# A minibinder on the strands of a DUF190 domain

The starting design was a 71-residue minibinder that paired one of its strands with a strand of its target, a DUF190 domain-containing protein. A helix and several other binder strands supplied contacts around this pairing.

Target sequence: MNPQNLQRGVHLTFYCHSRARHDGVLLSEWLLEQAKQRGIGGGSVFRAIAGFGRHGVLHEEQFFELADDLPVKIEFLLRDEQAATLLQLVRDAGVDATYARWPADFEMLGKQ

Starting design: SEAIENPPLAIAADATLDDITETAKEVADELDAAGIPVEELQFYQDPNDPDVFEVSFDSEGAVVKQVLKRQ

Here is the predicted structure of the unmutated complex.
Amino acid sequence: MNPQNLQRGVHLTFYCHSRARHDGVLLSEWLLEQAKQRGIGGGSVFRAIAGFGRHGVLHEEQFFELADDLPVKIEFLLRDEQAATLLQLVRDAGVDATYARWPADFEMLGKQ
Amino acid sequence: SEAIENPPLAIAADATLDDITETAKEVADELDAAGIPVEELQFYQDPNDPDVFEVSFDSEGAVVKQVLKRQ
């Protein structure tokens, strides 16, 4: 185990609704494409299987025709400067999305 | 936003989605009591392990993440 090859960075997650759009495409697709154009690879999209507000609305994929509007999260593993770039891009685009970032150590295997 | 990750929580091997939902509501109540008023919950299932769930709790200014794992 040798931490000398680890990169310090962030696990950055964006939360939005699955039907949200920007520039005529799904927001998740737009975000992945914008990240790719800036050399940020490896984003992943996850759909919620259920969700609700504390005030009583429960959305479960199997129970609603509106299941395609459930929350999604889009996750990236980034260096700090990449995270700052991506957050600024989302902010500049005026996209209404929540984000969270956690510290992460990671290593790019197969390329060095 | 502030990001908080709770330690993983074990749940019964036969937990249903209803059981998982009730566990998540209890965690939300604890977060409320701790000064993190939860407004929304979102449930994700690990695509590689159907016994692992992640619940995201959205509060103003914070996101809390809780992994629930069937034993």
């Amino acid at each position: 185990m040798n931490p000398q090859n680890l990169q310090r960075g962030v696990h950055l997650t964006f939360y939005c609704h699955s039907r949200a759009r920007h520039d005529g495409v799904l927001l998740s697709e737009w975000l992945l494409e914008q990240a790719k154009q800036r050399g940020i690879g490896g984003g992943s999209v996850f759909r919620a299987i259920a969700g609700f507000g504390r005030h009583g609305v429960l959305h479960e994929e199997q129970f609603f025709e509106l299941a395609d509007d459930l929350p999604v999260k889009i996750e990236f593993l980034l260096r700090d400067e990449q995270a700052a770039t991506l957050l600024q891009l989302v902010r500049d685009a005026g996209v209404d999305a929540t984000y969270a970032r956690w510290p992460a150590d990671f290593e790019m295997l197969g390329k060095q | 936003s502030e990001a908080i990750e709770n330690p993983p929580l074990a749940i019964a091997a036969d937990a249903t989605l209803d059981d998982i939902t009730e566990t998540a509501k209890e965690v939300a109540d604890e977060l409320d009591a701790a000064g993190i008023p939860v407004e929304e919950l979102q449930f994700y299932q690990d695509p590689n392990d159907p016994d692992v769930f992640e619940v995201s709790f959205d509060s103003e200014g914070a996101v809390v993440k809780q992994v629930l794992k069937r034993q």

All structures and binding outcomes described here were estimated by computation, and none was measured.

Along the binder's third strand, Glu39, Leu41 and Phe43 made backbone hydrogen bonds to the target segment running from Ile49 to Arg54. The binder's helix lay against target Phe52 and formed salt bridges to target Arg54. Elsewhere, binder Tyr44 rested on target Phe46 and its neighbours, binder Glu54 paired with target Lys73, and the fifth strand reached target Tyr15, Ala100 and Trp102.

Each step made one mutation in the working design, meaning the best-ranked sequence up to that point, and was compared with it.

## The helix and the face of the sheet

The first step, T21K, changed a helix threonine that lay against target Phe52. The variant was flagged as probably indistinguishable from the starting design in predicted binding, and Thr21 stayed. The lysine kept the Phe52 contact and added a salt bridge to target Glu65. Such a pair may gain little once the charges have shed water and the long side chain has lost its freedom.

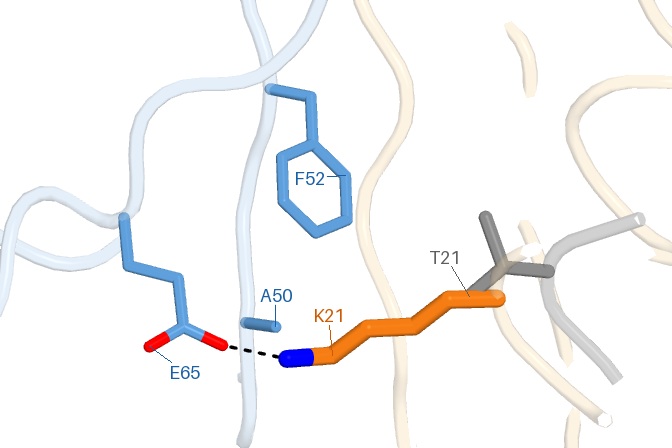
T21K beside target Phe52 and Glu65, with the old side chain in gray, the new one in orange and target residues in blue. In every panel, a dashed line is a polar contact in that particular model; a bond that most other predictions lack is treated as absent in the text.

S56Y replaced a fourth-strand serine that only grazed target Tyr15. Set against the working design, its modelled binding was judged better, and the mutation was carried forward. The new tyrosine packed against target Tyr15 and Lys73 and hydrogen-bonded to the latter. Hydrogen bonds also appeared from binder Glu40 to target His17 and from binder Tyr44 to the backbone of target Lys73. Covering Tyr15, which serine could hardly reach, probably contributed to the gain.

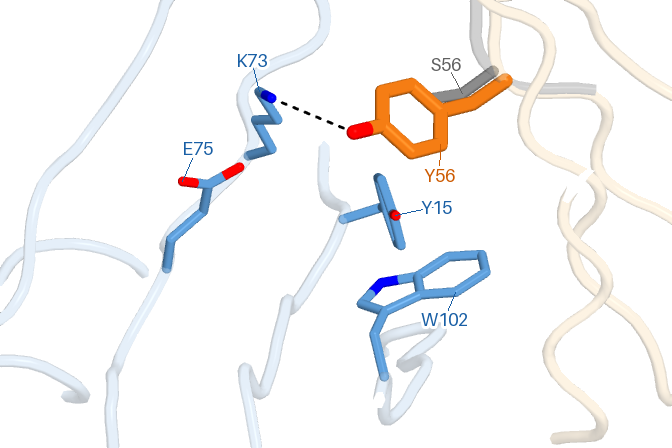
S56Y with target Tyr15, Lys73, Glu75 and Trp102.

Y44W altered a third-strand tyrosine that touched target Phe46, Arg47, Ala48, Val72 and Lys73. Predicted affinity fell sharply, so Tyr44 was retained. The variant could not be placed reliably on the target, leaving no new contacts to examine. The larger indole ring may have been too bulky for the site.

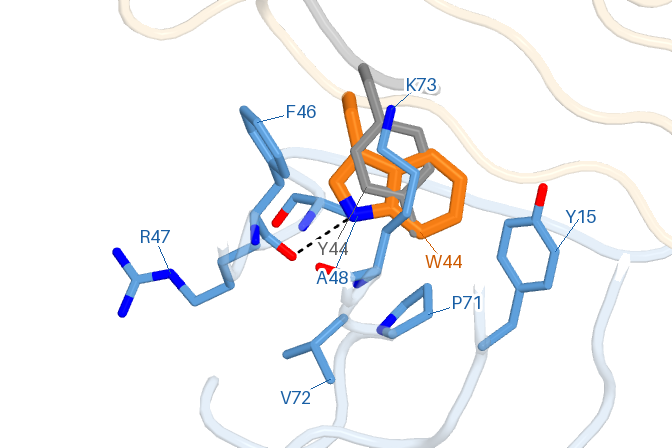
Y44W among target Phe46, Arg47, Ala48, Val72 and Lys73.

Y56V exchanged the tyrosine that lay on target Tyr15 and hydrogen-bonded to target Lys73. The prediction flagged this variant as probably tighter, and it became the working design. Valine touched only Tyr15, and the hydrogen bonds from binder Ser1 and Tyr44 to the target backbone also disappeared. The polar contacts with Lys73 therefore seemed dispensable. Tyrosine and valine both offered Tyr15 a nonpolar surface, but valine, which branches at its β-carbon and favors strands, may have done so at a lower conformational cost.

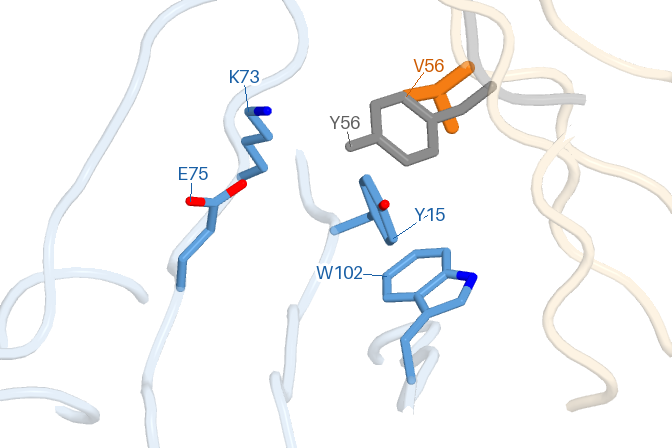
Y56V with target Tyr15 and Lys73.

## The amino terminus, the pairing strand and the fifth strand

S1W changed the binder's first residue, which brushed target Thr98 and Tyr99. Computed binding was judged far worse than that of the working design, and serine was kept. Tryptophan found no lasting contact with the target, while binder Glu40 lost its hydrogen bond to target His17. A large hydrophobic group without a partner would be expected to offer little, although these contacts did not fully explain so large a loss.

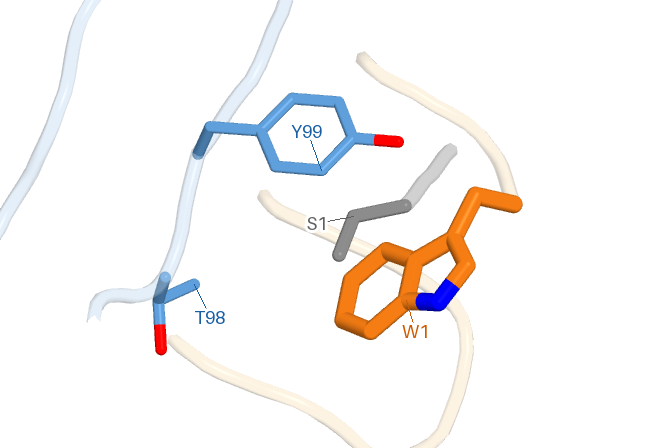
S1W near target Thr98 and Tyr99.

F43I lay in the pairing strand, where phenylalanine made backbone hydrogen bonds with target Ile49 and Ala50 and packed against both, as well as Phe52. Predicted affinity rose, and Ile43 was adopted. Isoleucine preserved the backbone bonds but no longer reached Phe52. In the binder's helix, Leu17 now met target Ile49 and Lys25 met target Phe63, while the backbone of binder Ser1 gained a hydrogen bond to target Tyr99. The smaller, β-branched residue plausibly steadied the strand and let the helix settle against the target.

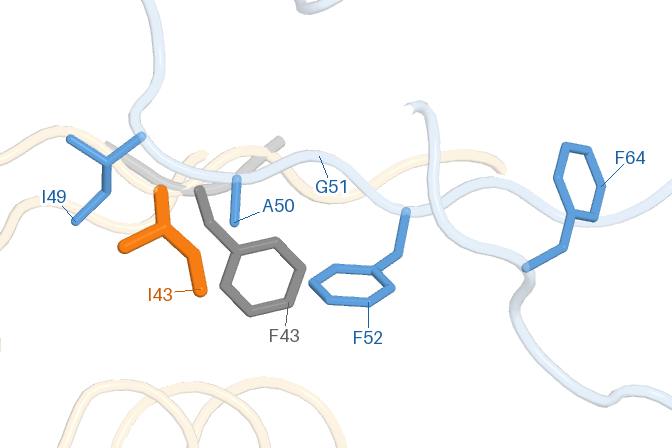
F43I alongside target Ile49, Ala50, Gly51 and Phe52.

V63L lengthened a fifth-strand side chain that sat on target Tyr15 and Ala100. It was flagged as probably much looser in modelled binding and was set aside. Leucine kept both contacts and also reached target Thr98, so the contacts alone did not account for the result. Its different shape or weaker preference for strands may have outweighed the extra reach.

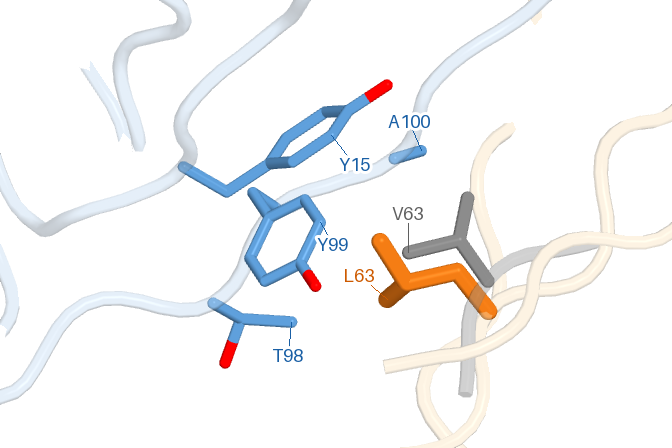
V63L with target Tyr15, Thr98 and Ala100.

## Around target Ile49 and Lys73

I43K put a charged residue in place of the isoleucine that rested on target Ile49 and Ala50. Its predicted binding was judged far worse, and the working design was unchanged. No dependable bound arrangement emerged. Lysine lacks β-branching and would probably have paid heavily for bringing a charge into these nonpolar surroundings.

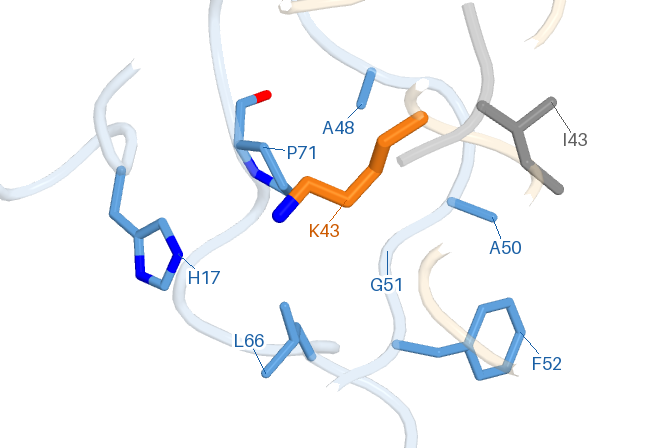
I43K laid onto the earlier design's pose, with target Ala48, Ala50, Phe52 and Pro71.

E54K reversed the charge of a fourth-strand glutamate that formed a salt bridge with target Lys73 but also lay near target Glu75. Predicted affinity dropped steeply, and Glu54 remained. The position of this variant on the target was also uncertain. Although lysine might have paired with Glu75, the result suggested that complementing Lys73 mattered more.

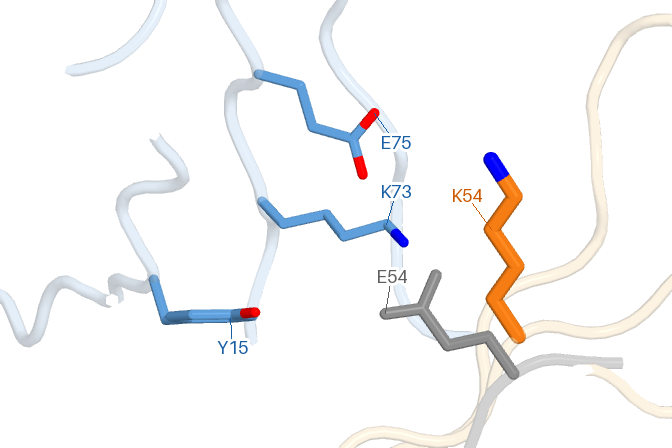
E54K with target Tyr15, Lys73 and Glu75.

I43Y returned an aromatic ring to the position where isoleucine contacted target Ile49 and Ala50. The calculation flagged it as probably far looser than the working design, which kept Ile43. Tyrosine held the backbone bonds and reached target Phe52, and binder Leu41 gained a contact with target Arg54. However, binder Leu17 and Ala28 parted from target Ile49 and Phe63, respectively, and binder Ser1 lost its bond to target Tyr99. As with phenylalanine, the ring may have hindered the seating of the helix.

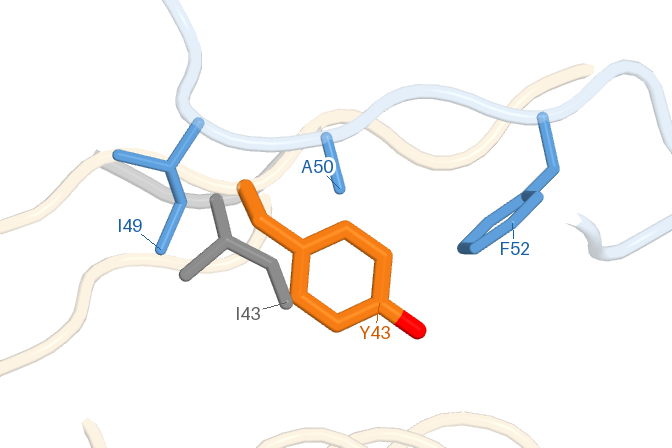
I43Y beside target Ile49, Ala50 and Phe52.

I43L swapped the same isoleucine, still on target Ile49 and Ala50, for its isomer. Modelled binding was judged much worse, and leucine was not taken forward. It made the same backbone bonds and touched the same residues, but binder Leu17 lost contact with target Ile49. Since the two side chains are alike in size and hydrophobicity, the location of the branch was the likely cause.

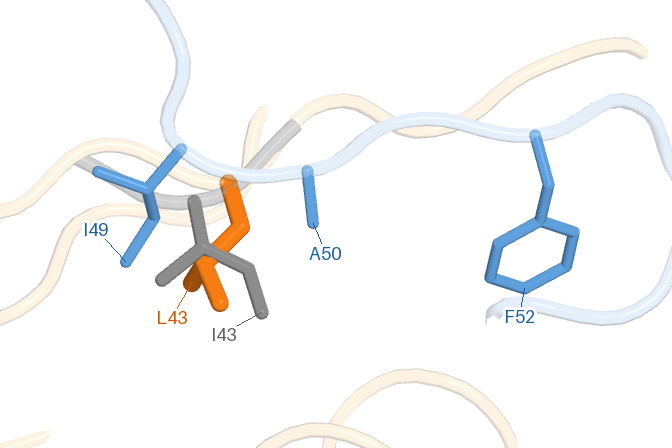
I43L beside target Ile49, Ala50 and Phe52.

## Target Tyr15 and the middle of the pairing strand

D58L replaced a fourth-strand aspartate that made only glancing contact with target Thr98. Predicted affinity went up, and Leu58 entered the working design. The leucine joined binder Val56 and Val63 against target Tyr15, although the hydrogen bond from the backbone of binder Ser1 to target Tyr99 was lost. Trading a largely idle charge for nonpolar packing on the aromatic ring probably explained the improvement.

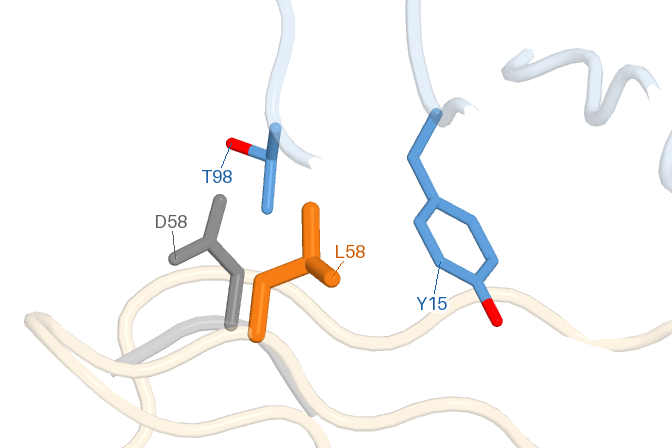
D58L with target Tyr15 and Thr98.

I43V trimmed one carbon from the side chain lying on target Ile49 and Ala50. It was flagged as probably indistinguishable in computed binding, so Ile43 stayed. Valine reproduced both the backbone bonds and the packing. Read alongside the leucine result, this suggested that β-branching mattered more here than exact volume.

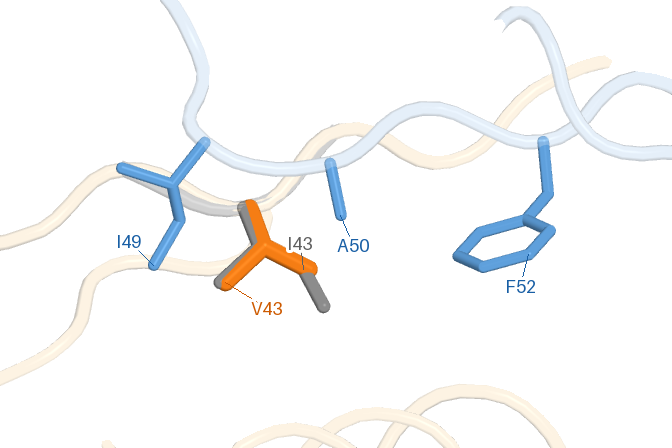
I43V beside target Ile49, Ala50 and Phe52.

Q42V changed the neighbouring glutamine, which leaned on target Pro71. Against the working design, its expected binding was judged far worse, and Gln42 was retained. Valine still touched Pro71, but binder Glu40 lost both its hydrogen bond and its packing with target His17, and binder Tyr44 no longer met target Val72. Glutamine may have helped to position these neighbours on the same face of the strand, a role that a short, branched residue apparently could not fill.

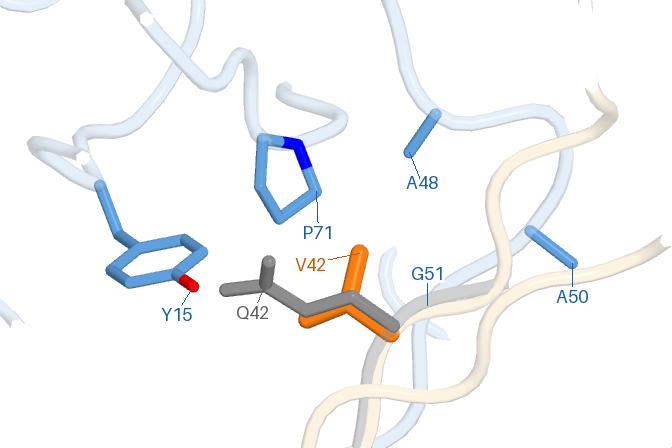
Q42V with target Tyr15, Ala48, Ala50 and Pro71.

Y44Q removed the ring that spanned target Phe46, Arg47, Ala48, Val72 and Lys73. Predicted affinity went down, and the mutation was dropped. Glutamine reached only Ala48 and Lys73, and binder Pro37 lost contact with target Val57. A narrow, flexible, polar side chain probably covered this broad patch less well than a flat ring.

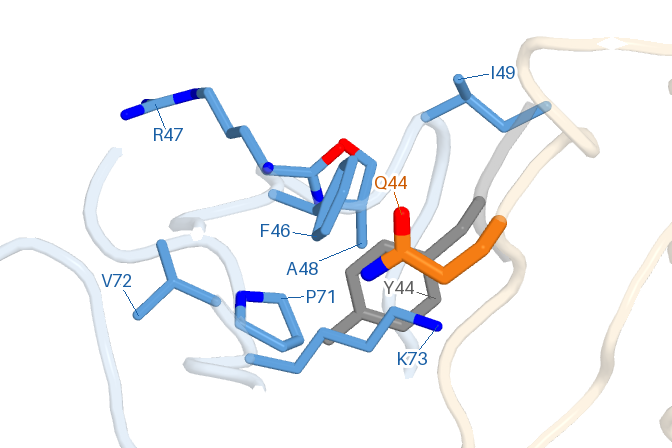
Y44Q among target Phe46, Arg47, Ala48, Val72 and Lys73.

Y44F took only the hydroxyl from the tyrosine covering that same patch. The prediction flagged the variant as probably equivalent to the working design, which kept Tyr44. Phenylalanine touched all the same target residues, implying that the ring did most of the work.

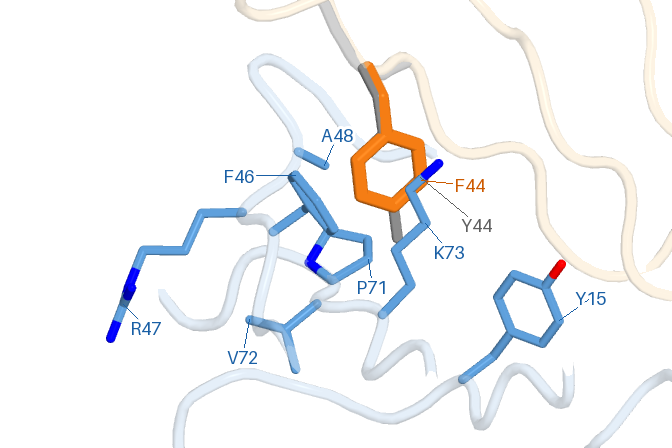
Y44F among target Phe46, Arg47, Ala48, Val72 and Lys73.

## The interface as a whole

The best design overall carried F43I, S56V and D58L relative to the start. Its predicted binding was far better than that of the starting design, and its interface was modelled with confidence.

Final design: SEAIENPPLAIAADATLDDITETAKEVADELDAAGIPVEELQIYQDPNDPDVFEVVFLSEGAVVKQVLKRQ

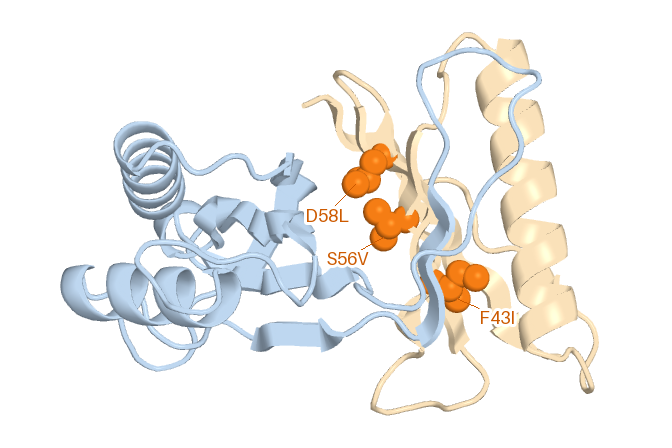
The final complex, with the target in pale blue, the binder in pale orange and the side chains that differ from the start as orange spheres.

The predictions favored a binder that paired its strand with target Ile49, Ala50, Phe52 and Arg54 while laying a helix over target Ile49, Phe52 and Phe63. At binder position 43 they preferred a compact, β-branched, nonpolar residue, either isoleucine or valine. Position 44 called for a single aromatic ring, tyrosine or phenylalanine, across the patch between target Phe46 and Lys73. Target Tyr15 was best served by a nonpolar cluster of binder Val56, Leu58 and Val63. Among the polar residues, the predictions supported keeping binder Glu54 opposite target Lys73 and binder Gln42 against target Pro71.

They disfavored leucine, lysine or an aromatic ring at binder position 43, and tryptophan or glutamine at 44. Valine at 42, lysine at 54, leucine at 63 and tryptophan at the amino terminus were likewise changes to avoid. An added salt bridge or a longer reach did not by itself improve predicted binding, which appeared to depend more on matching each side chain's shape to its site.